The surface covered by the binder was a mostly helical face of a DUF3572 domain-containing protein from Hyphomicrobiales, where nonpolar side chains lay among polar and charged ones. The binder was a nanobody. All structures here were computed, and each effect was judged from how a model rated the interface, with nothing measured at the bench.

Target sequence: MALLRGKSSLTKQEAEMIGVAGLSYLASDPERIGRFLAVTGLGPENVRAAARDPSFLPALLDHLLANEKELVAFAEEMNLDPARVRTARDVLSPPVVL

Starting nanobody: QVQLQESGGGLVQAGGSLRLSCAASGHTSSLNAMGWFRQAPGKEREFVGAIFLEFDYTSYADSVKDRFTISRDNAKNTVYLEMNNLKPEDTAVYYCAALDKSNKGGLSLDNFNYWGQGTQVTVSS

Co-folded model of the target and the binder:
Amino acid sequence: MALLRGKSSLTKQEAEMIGVAGLSYLASDPERIGRFLAVTGLGPENVRAAARDPSFLPALLDHLLANEKELVAFAEEMNLDPARVRTARDVLSPPVVL
Amino acid sequence: QVQLQESGGGLVQAGGSLRLSCAASGHTSSLNAMGWFRQAPGKEREFVGAIFLEFDYTSYADSVKDRFTISRDNAKNTVYLEMNNLKPEDTAVYYCAALDKSNKGGLSLDNFNYWGQGTQVTVSS
Repeated sequence: MALLRGKSSLTKQEAEMIGVAGLSYLASDPERIGRFLAVTGLGPENVRAAARDPSFLPALLDHLLANEKELVAFAEEMNLDPARVRTARDVLSPPVVL
Repeated sequence: QVQLQESGGGLVQAGGSLRLSCAASGHTSSLNAMGWFRQAPGKEREFVGAIFLEFDYTSYADSVKDRFTISRDNAKNTVYLEMNNLKPEDTAVYYCAALDKSNKGGLSLDNFNYWGQGTQVTVSS
């Protein structure tokens, strides 16, 4: 059983690395990336430019988080606790005032 | 297996600009990301910025993000740090660093596998 990195926070840079890993995970399989691109309306040629938008990685992580089978597969491939993917998504959002 | 060589450091006046280069050699196809860290005297090494090589996604520390730009020349295996509007507090040794694709257990920037020797940047008032 992999040791859970049960720390409650990530740096912004760590969260971004998880987000970029998520993009690589999706891009490795035409069906995976195709579903994401269909939802976002992007073509594959636009991904680099779209990745510069601060909403891009949060949206990609939301896509993974919305499908538990895919989330678990991504987390397993990256040797990550699925909970850290949620943490990364939250870190990449703007601060929320209660 | 990967060697990193920084260049372009020097003395510059506050408000000025400087461009650092980091040339990678060796097994560079194994790299996931390249980036920059800096260390001022008496301080811990801190993240400046990085570029993820597959999609050219760039990330910056908040203290530099509207002043510094990372770019790369894939044909030369070289990453650049363009530093504008420099301040005395930017004075530090700047290190190039690279993350290997094989490092699946660590996506944190603390897991950078390869480091250059550093290049001095001094910003005078």

Numbering ran sequentially along each chain, following no antibody scheme. At the start, the nanobody's CDR2 loop made most of the contacts, lying across the target from Glu16 to Ser24 and reaching Arg48, Ala51 and Leu57. Each mutant was built from, and compared with, the best design up to that point, called the working design.

Changing Phe52 to Arg in CDR2 was predicted to diminish binding sharply. The phenyl ring had rested on the target's Met17 and Val20, and the mutant could not be placed reliably. A charged group was probably a poor match for that nonpolar patch.

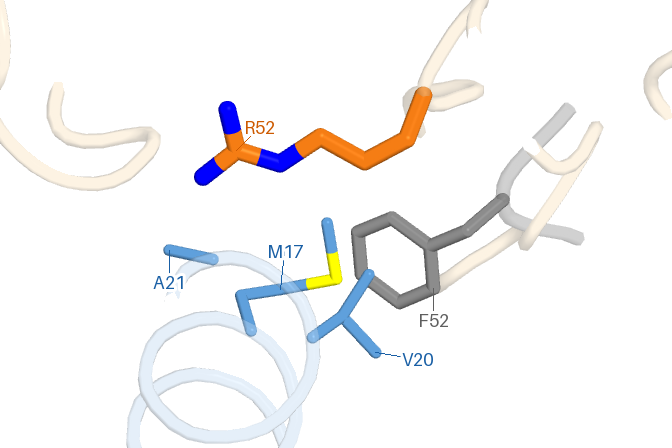
Phe52 to Arg, with the old side chain in gray, the new one in orange, and target residues Met17, Val20 and Ala21 in blue. Dashes in these pictures mark polar contacts in a single prediction; the discussion ignores those that don't recur across predictions.

A mutant combining Asp56 to Glu and Tyr57 to Trp in CDR2 with Leu109 to Pro in CDR3 was predicted to diminish binding greatly. Asp56 had formed a salt bridge with target Arg48, while Tyr57 had hydrogen-bonded to target Glu16 and lain against Val20, Ala51 and Leu57. Leu109 had no consistent partner. The larger CDR2 side chains may have fitted badly, but no dependable complex emerged to show it.

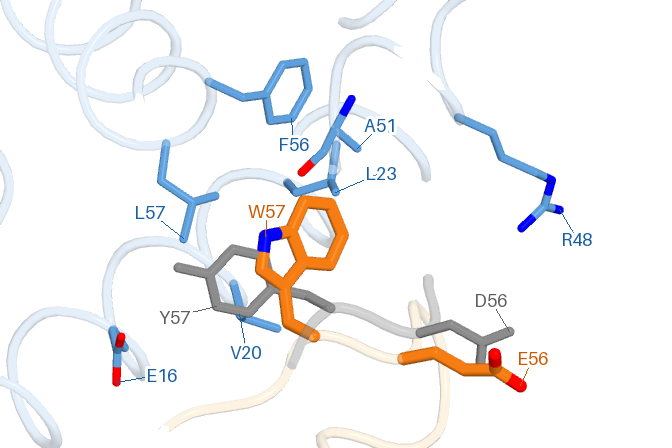
Tyr57 to Trp and Asp56 to Glu near target Glu16, Val20, Arg48 and Ala51.

Together, Glu54 to Asp and Phe55 to Ile in CDR2 and Leu107 to Phe in CDR3 were predicted to diminish binding severely. Glu54 had hydrogen-bonded to target Ser24, and Phe55 had covered target Leu23 and Ser24; Leu107 had made no lasting contact. The mutant's position was uncertain, so loss of reach in the shorter CDR2 side chains remained only a possible cause.

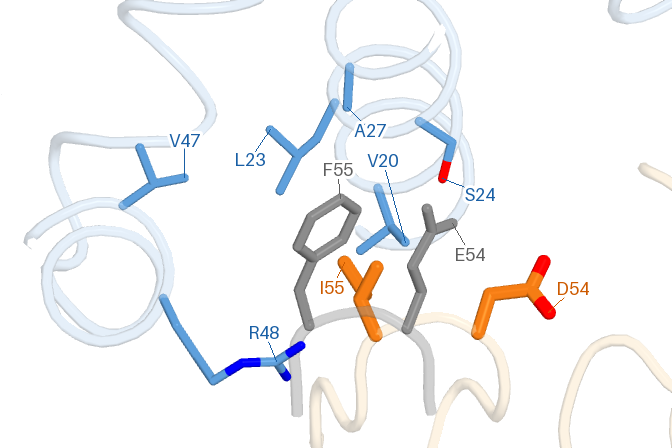
Phe55 to Ile and Glu54 to Asp beside target Leu23, Ser24 and Arg48.

Substituting Asp56 to Tyr, Tyr57 to Met and Thr58 to Ser, all in CDR2, was predicted to diminish binding steeply. This removed both the charge that had paired with target Arg48 and the hydroxyl suited to target Glu16, whereas Thr58 had no regular contact to lose. No convincing arrangement was found, and the effects could not be separated.

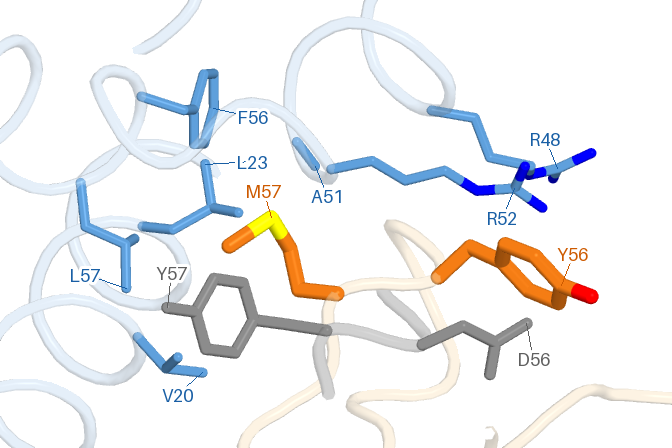
Tyr57 to Met and Asp56 to Tyr with target Val20, Arg48, Ala51 and Leu57.

Phe55 to Leu, accompanied in CDR3 by Lys104 to Pro and Ser108 to Leu, was predicted to diminish binding. Only Phe55 had been well engaged, on target Leu23 and Ser24; Lys104 had just grazed target Glu77 and Met78. Proline might have constrained CDR3 unfavorably, although the modelled complex was too uncertain to tell.

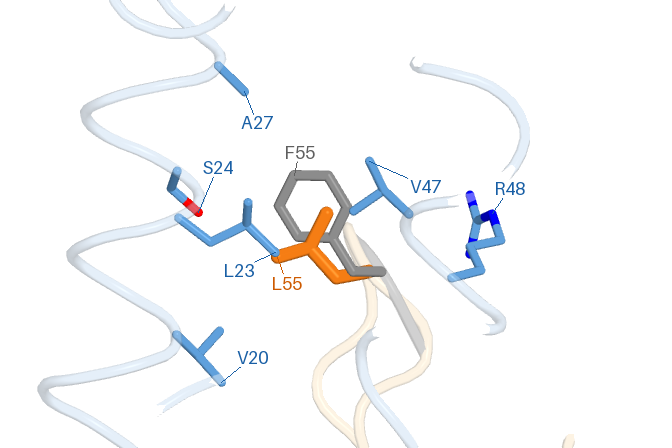
Phe55 to Leu near target Leu23 and Ser24, with the mutant laid onto the earlier design's pose.

Binding was also predicted to diminish with Leu53 to Gln, Asp56 to Gln and Leu109 to His. Neither leucine had touched the target consistently, but neutral glutamine could not preserve the salt bridge from Asp56 to target Arg48. That loss was a plausible contributor, with no trustworthy placement to confirm it.

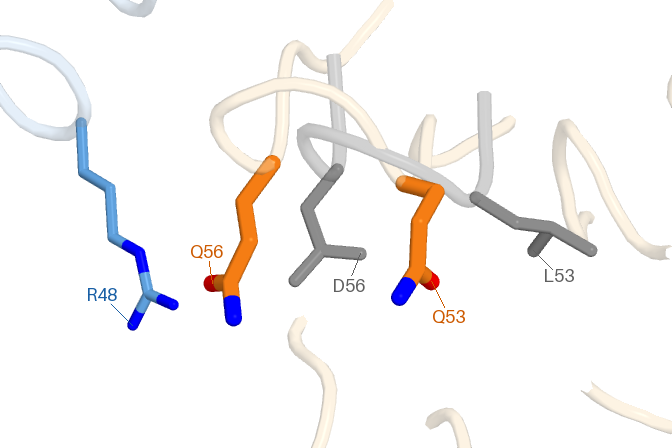
Asp56 to Gln and Leu53 to Gln with target Arg48.

The single CDR2 substitution Ser59 to Trp was predicted to boost binding strongly. Serine had offered a hydrogen bond to target Glu16, whereas the indole spread over Glu16, Met17 and Val20, probably burying much more of the helix. The nanobody shifted, moving its Phe52 from target Met17 and Val20 to Leu23 and Ser24, and its Asn32 replaced Glu54 as the hydrogen-bond partner of Ser24. This mutant became the working design.

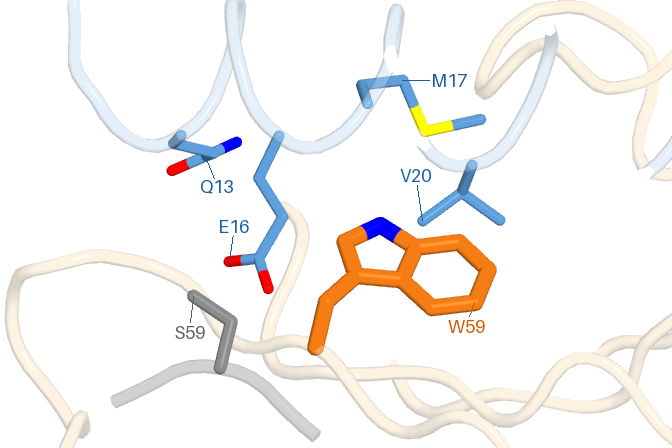
Ser59 to Trp against target Gln13, Glu16, Met17 and Val20.

Asn32 to Met and Ala33 to Leu in CDR1, joined by Tyr57 to Ile, were predicted to diminish binding. In a shifted complex, Met32 touched target Ser24 without the former hydrogen bond, and Leu33 reached target Met17. Ile57 kept only target Ala51 from the tyrosine's partners, and the binder's Leu107 left target Val20 and Ser24. The new packing apparently failed to repay these losses.

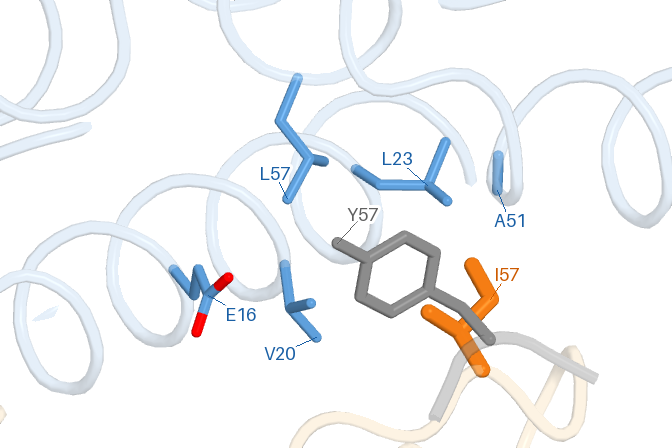
Tyr57 to Ile among target Glu16, Val20, Ala51 and Leu57.

When Asn32 to Met and Tyr57 to Ile came with Gly106 to Asn in CDR3, binding was predicted to diminish drastically. The side chains that had hydrogen-bonded to target Ser24 and Glu16 were gone, as was a flexible glycine skimming target Glu77 and Met78. The mutant had no well-defined position, leaving the cause unresolved.

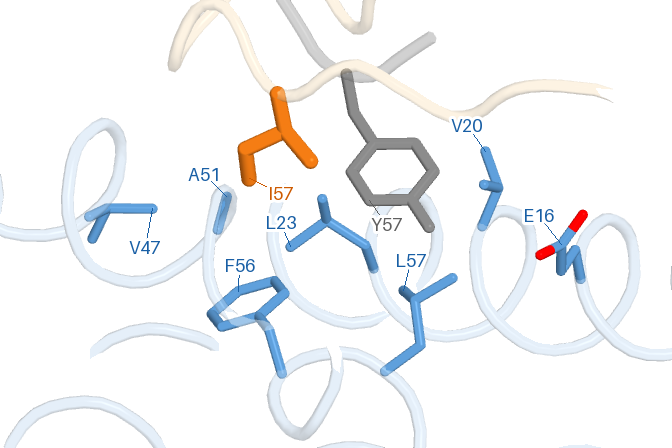
Tyr57 to Ile with target Glu16, Val20, Leu23 and Phe56.

Pairing Asn32 to Met with Phe55 to Leu was predicted to boost binding. Met32 gave up the hydrogen bond to target Ser24 and only brushed Met78, while Leu55 kept target Leu23 and exchanged Val47 for Ser24. As the nanobody resettled, its Phe52 moved onto target Val20 and Ala21, and Trp59 gained a hydrogen bond to the backbone of target Gln13. The benefit may have come from this reseating, though neither substitution could be credited alone. Both were carried forward.

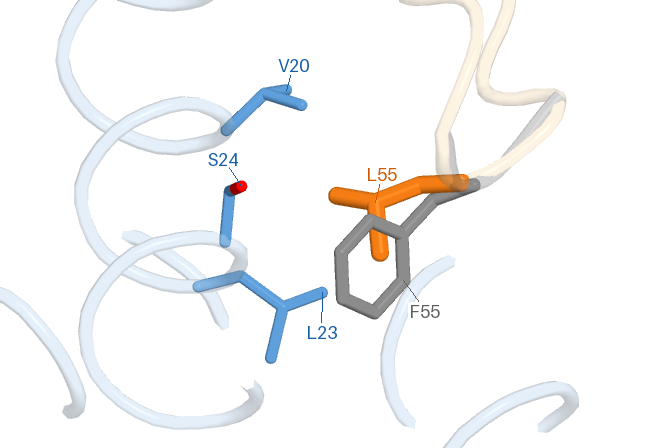
Phe55 to Leu near target Val20, Leu23 and Ser24, with the old binder laid onto the new pose.

On its own, Tyr57 to Ile was predicted to diminish binding markedly. Isoleucine touched target Val20 and Leu23 but lost the tyrosine's hydrogen bond and packing with Glu16, and the binder's Trp59 no longer leaned on target Gln13. In this setting, the long, hydroxyl-tipped ring seemed important for spanning nonpolar and acidic parts of the helix.

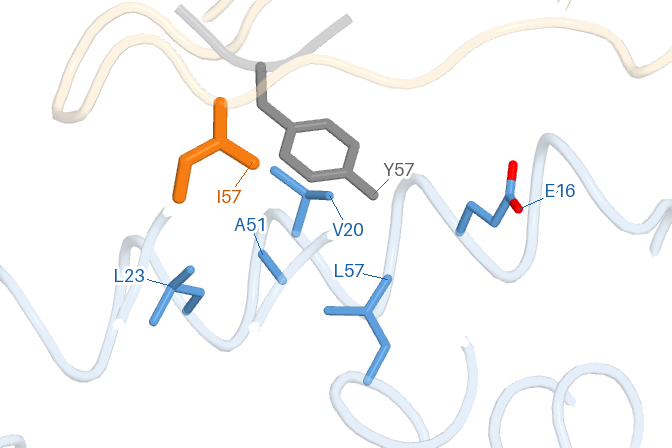
Tyr57 to Ile beside target Glu16, Val20 and Leu23.

Gly106 to Asn alone was predicted to diminish binding substantially. Glycine had scarcely met target Asn79, whereas asparagine contacted target Leu80 and Arg84 and hydrogen-bonded to the backbone of Asp81. Elsewhere in CDR3, Asn103 lost its backbone hydrogen bond to target Asn79, and Leu109 left target Gln13. The added contacts may have come at the expense of a loop shape that glycine allowed.

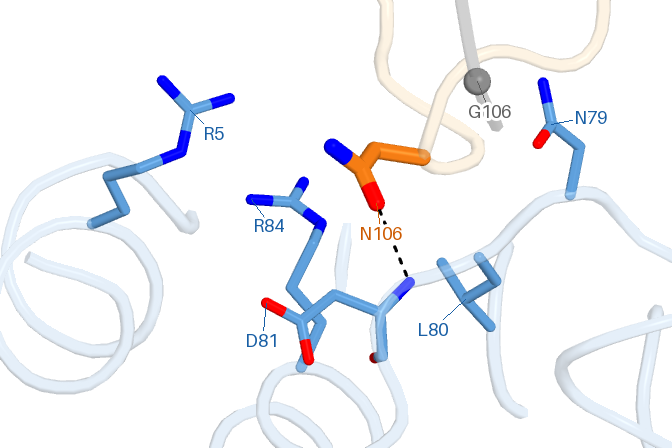
Gly106 to Asn with target Asn79, Leu80, Asp81 and Arg84.

With Leu109 to Tyr, binding was predicted to diminish sharply. By now this CDR3 leucine lay against target Gln13, Glu14 and Met17. Tyrosine added a hydrogen bond to the Gln13 backbone but lost Glu14, and the nanobody moved, breaking the bond between its Tyr57 and target Glu16. The ring was perhaps too bulky for the existing fit.

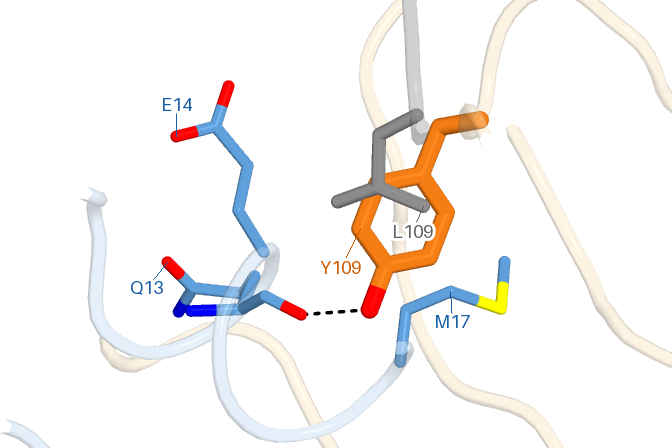
Leu109 to Tyr against target Gln13, Glu14 and Met17.

Thr58 to Leu was predicted to diminish binding by a wide margin. Neither side chain held a contact with the target, so direct interactions did not explain the result. The nanobody shifted, with its Phe52 leaving target Ala21 and its Tyr57 no longer packing against target Glu16, which suggested an indirect effect on how CDR2 sat.

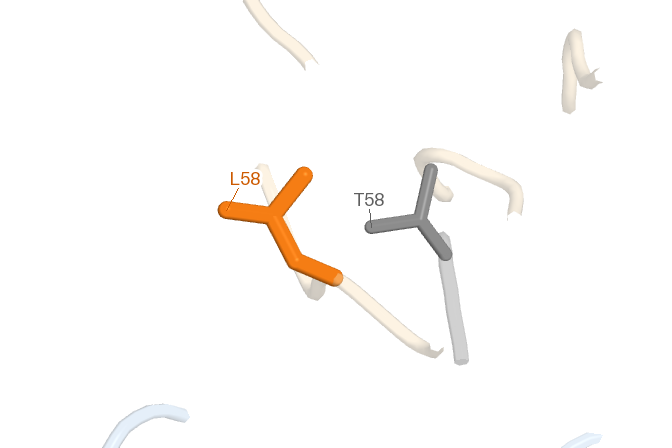
Thr58 to Leu, with no target residue near enough to be drawn.

Changing Phe52 to Leu was predicted to diminish binding greatly. Leucine retained target Val20 and Ser24 but traded Ala21 for Leu23, and in the altered orientation the binder's Tyr57 lost its hold on target Glu16. Keeping the position nonpolar was evidently insufficient; the ring may have helped to seat the loop for Tyr57.

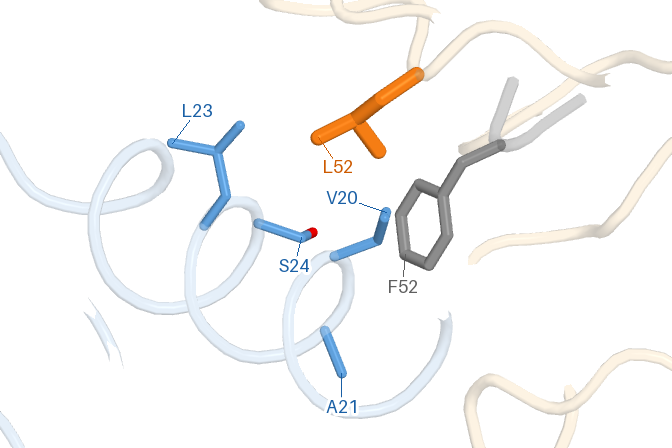
Phe52 to Leu among target Val20, Ala21, Leu23 and Ser24.

A mutant combining Phe52 to Gly, Tyr57 to Ile and Thr58 to Leu was predicted to boost binding. Gly52 hardly reached target Val20, while Ile57 gave up Glu16 and nestled among the target's Val20, Ala51, Phe56 and Leu57. The binder's Met32 now met target Met78 and covered Ala21 and Ser24, former partners of Phe52, although the salt bridge from binder Asp62 to target Lys12 was lost.

The substitutions at 57 and 58 had each been very unfavorable alone. Removing the ring at 52 may have made room for Ile57 and Met32 to settle, but glycine was never tested separately. All three entered the working design.

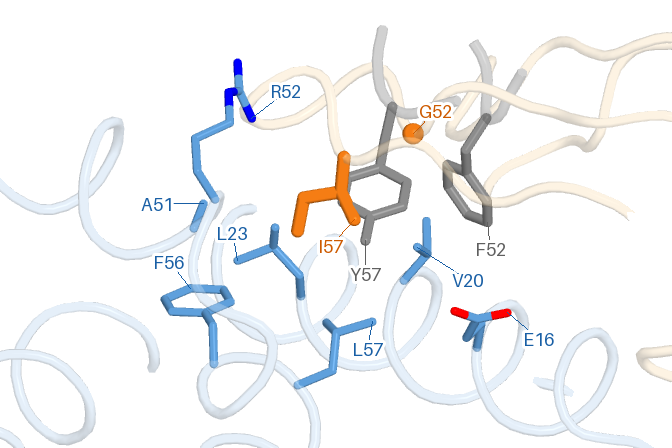
Tyr57 to Ile and Phe52 to Gly with target Glu16, Val20, Ala51, Phe56 and Leu57.

In CDR3, Leu99 to Phe, Ser108 to Thr and Phe112 to Tyr were together predicted to diminish binding severely. Position 99 still rested on target Met17, and the other two stayed marginal, but the binder's Leu107 lost its contact with Met17. Crowding around that methionine was possible, though so small a change in contacts hardly explained the size of the drop.

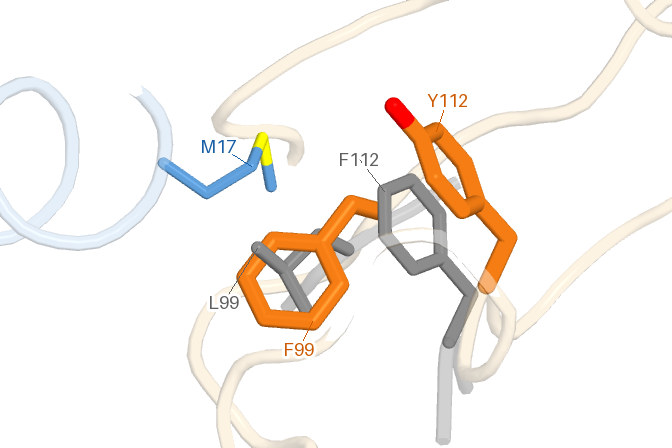
Leu99 to Phe and Phe112 to Tyr around target Met17.

The binder substitution Ile57 to Leu was predicted to diminish binding drastically. Isoleucine had fitted among target Val20, Ala51, Phe56 and Leu57, and its isomer yielded no reliable complex. Since the two are alike in size and hydrophobicity, the position of the branch probably mattered, either for packing or for the local backbone shape.

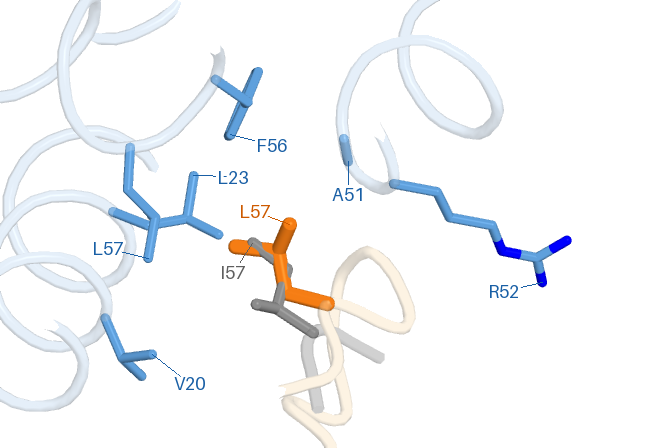
Binder Ile57 to Leu among target Val20, Ala51, Phe56 and Leu57.

For Ser108 to Tyr, binding was predicted to diminish steeply. Serine had lightly touched target Met17, whereas tyrosine reached target Arg84, and the binder's Asp110 picked up target Met1. A close approach of like charges, binder Lys65 and target Lys12, also disappeared. These seemingly harmless changes did not account for the outcome.

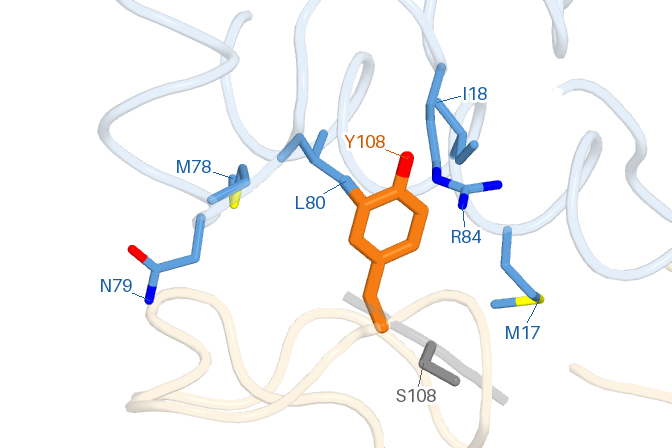
Ser108 to Tyr near target Met17, Leu80 and Arg84.

The best design overall carried Asn32 to Met, Phe52 to Gly, Phe55 to Leu, Tyr57 to Ile, Thr58 to Leu and Ser59 to Trp. Together these were predicted to boost binding greatly over the start, and the interface was modelled with confidence.

Final nanobody: QVQLQESGGGLVQAGGSLRLSCAASGHTSSLMAMGWFRQAPGKEREFVGAIGLELDILWYADSVKDRFTISRDNAKNTVYLEMNNLKPEDTAVYYCAALDKSNKGGLSLDNFNYWGQGTQVTVSS

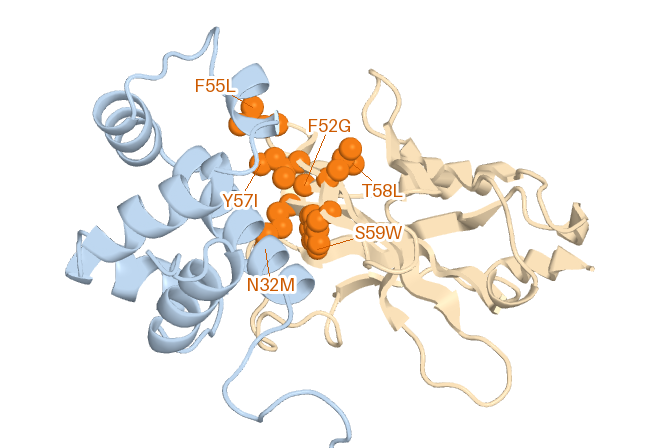
The whole final complex, with the target in pale blue, the binder in pale orange, and side chains that differ from the start as orange spheres.

The predictions favored a binder that covered this target's helices with closely fitted nonpolar side chains. The clearest single gain was tryptophan at binder position 59, which ended up spanning target Gln13, Glu16, Met17 and Val20 and hydrogen-bonding to the backbone. Beside it, the binder's aliphatic Ile57 and Leu55 shared the patch formed by target Val20, Leu23, Ala51, Phe56 and Leu57, while its flexible Met32 bridged target Ala21, Ser24 and Met78. CDR3 leucines at 99, 107 and 109 surrounded target Met17. Positions 52, 57 and 58 were best treated as a set, with Gly, Ile and Leu preferred together over Phe, Tyr and Thr.

The predictions argued against arginine or leucine at 52, leucine at 57, and introducing Ile57 or Leu58 alone. In CDR3 they favored keeping Gly106 and avoiding tyrosine at 108 or 109, as well as the combined enlargement of 99, 108 and 112. New contacts at the edge of the site were generally worth less than preserving the nonpolar fit around the target's Met17 and Val20.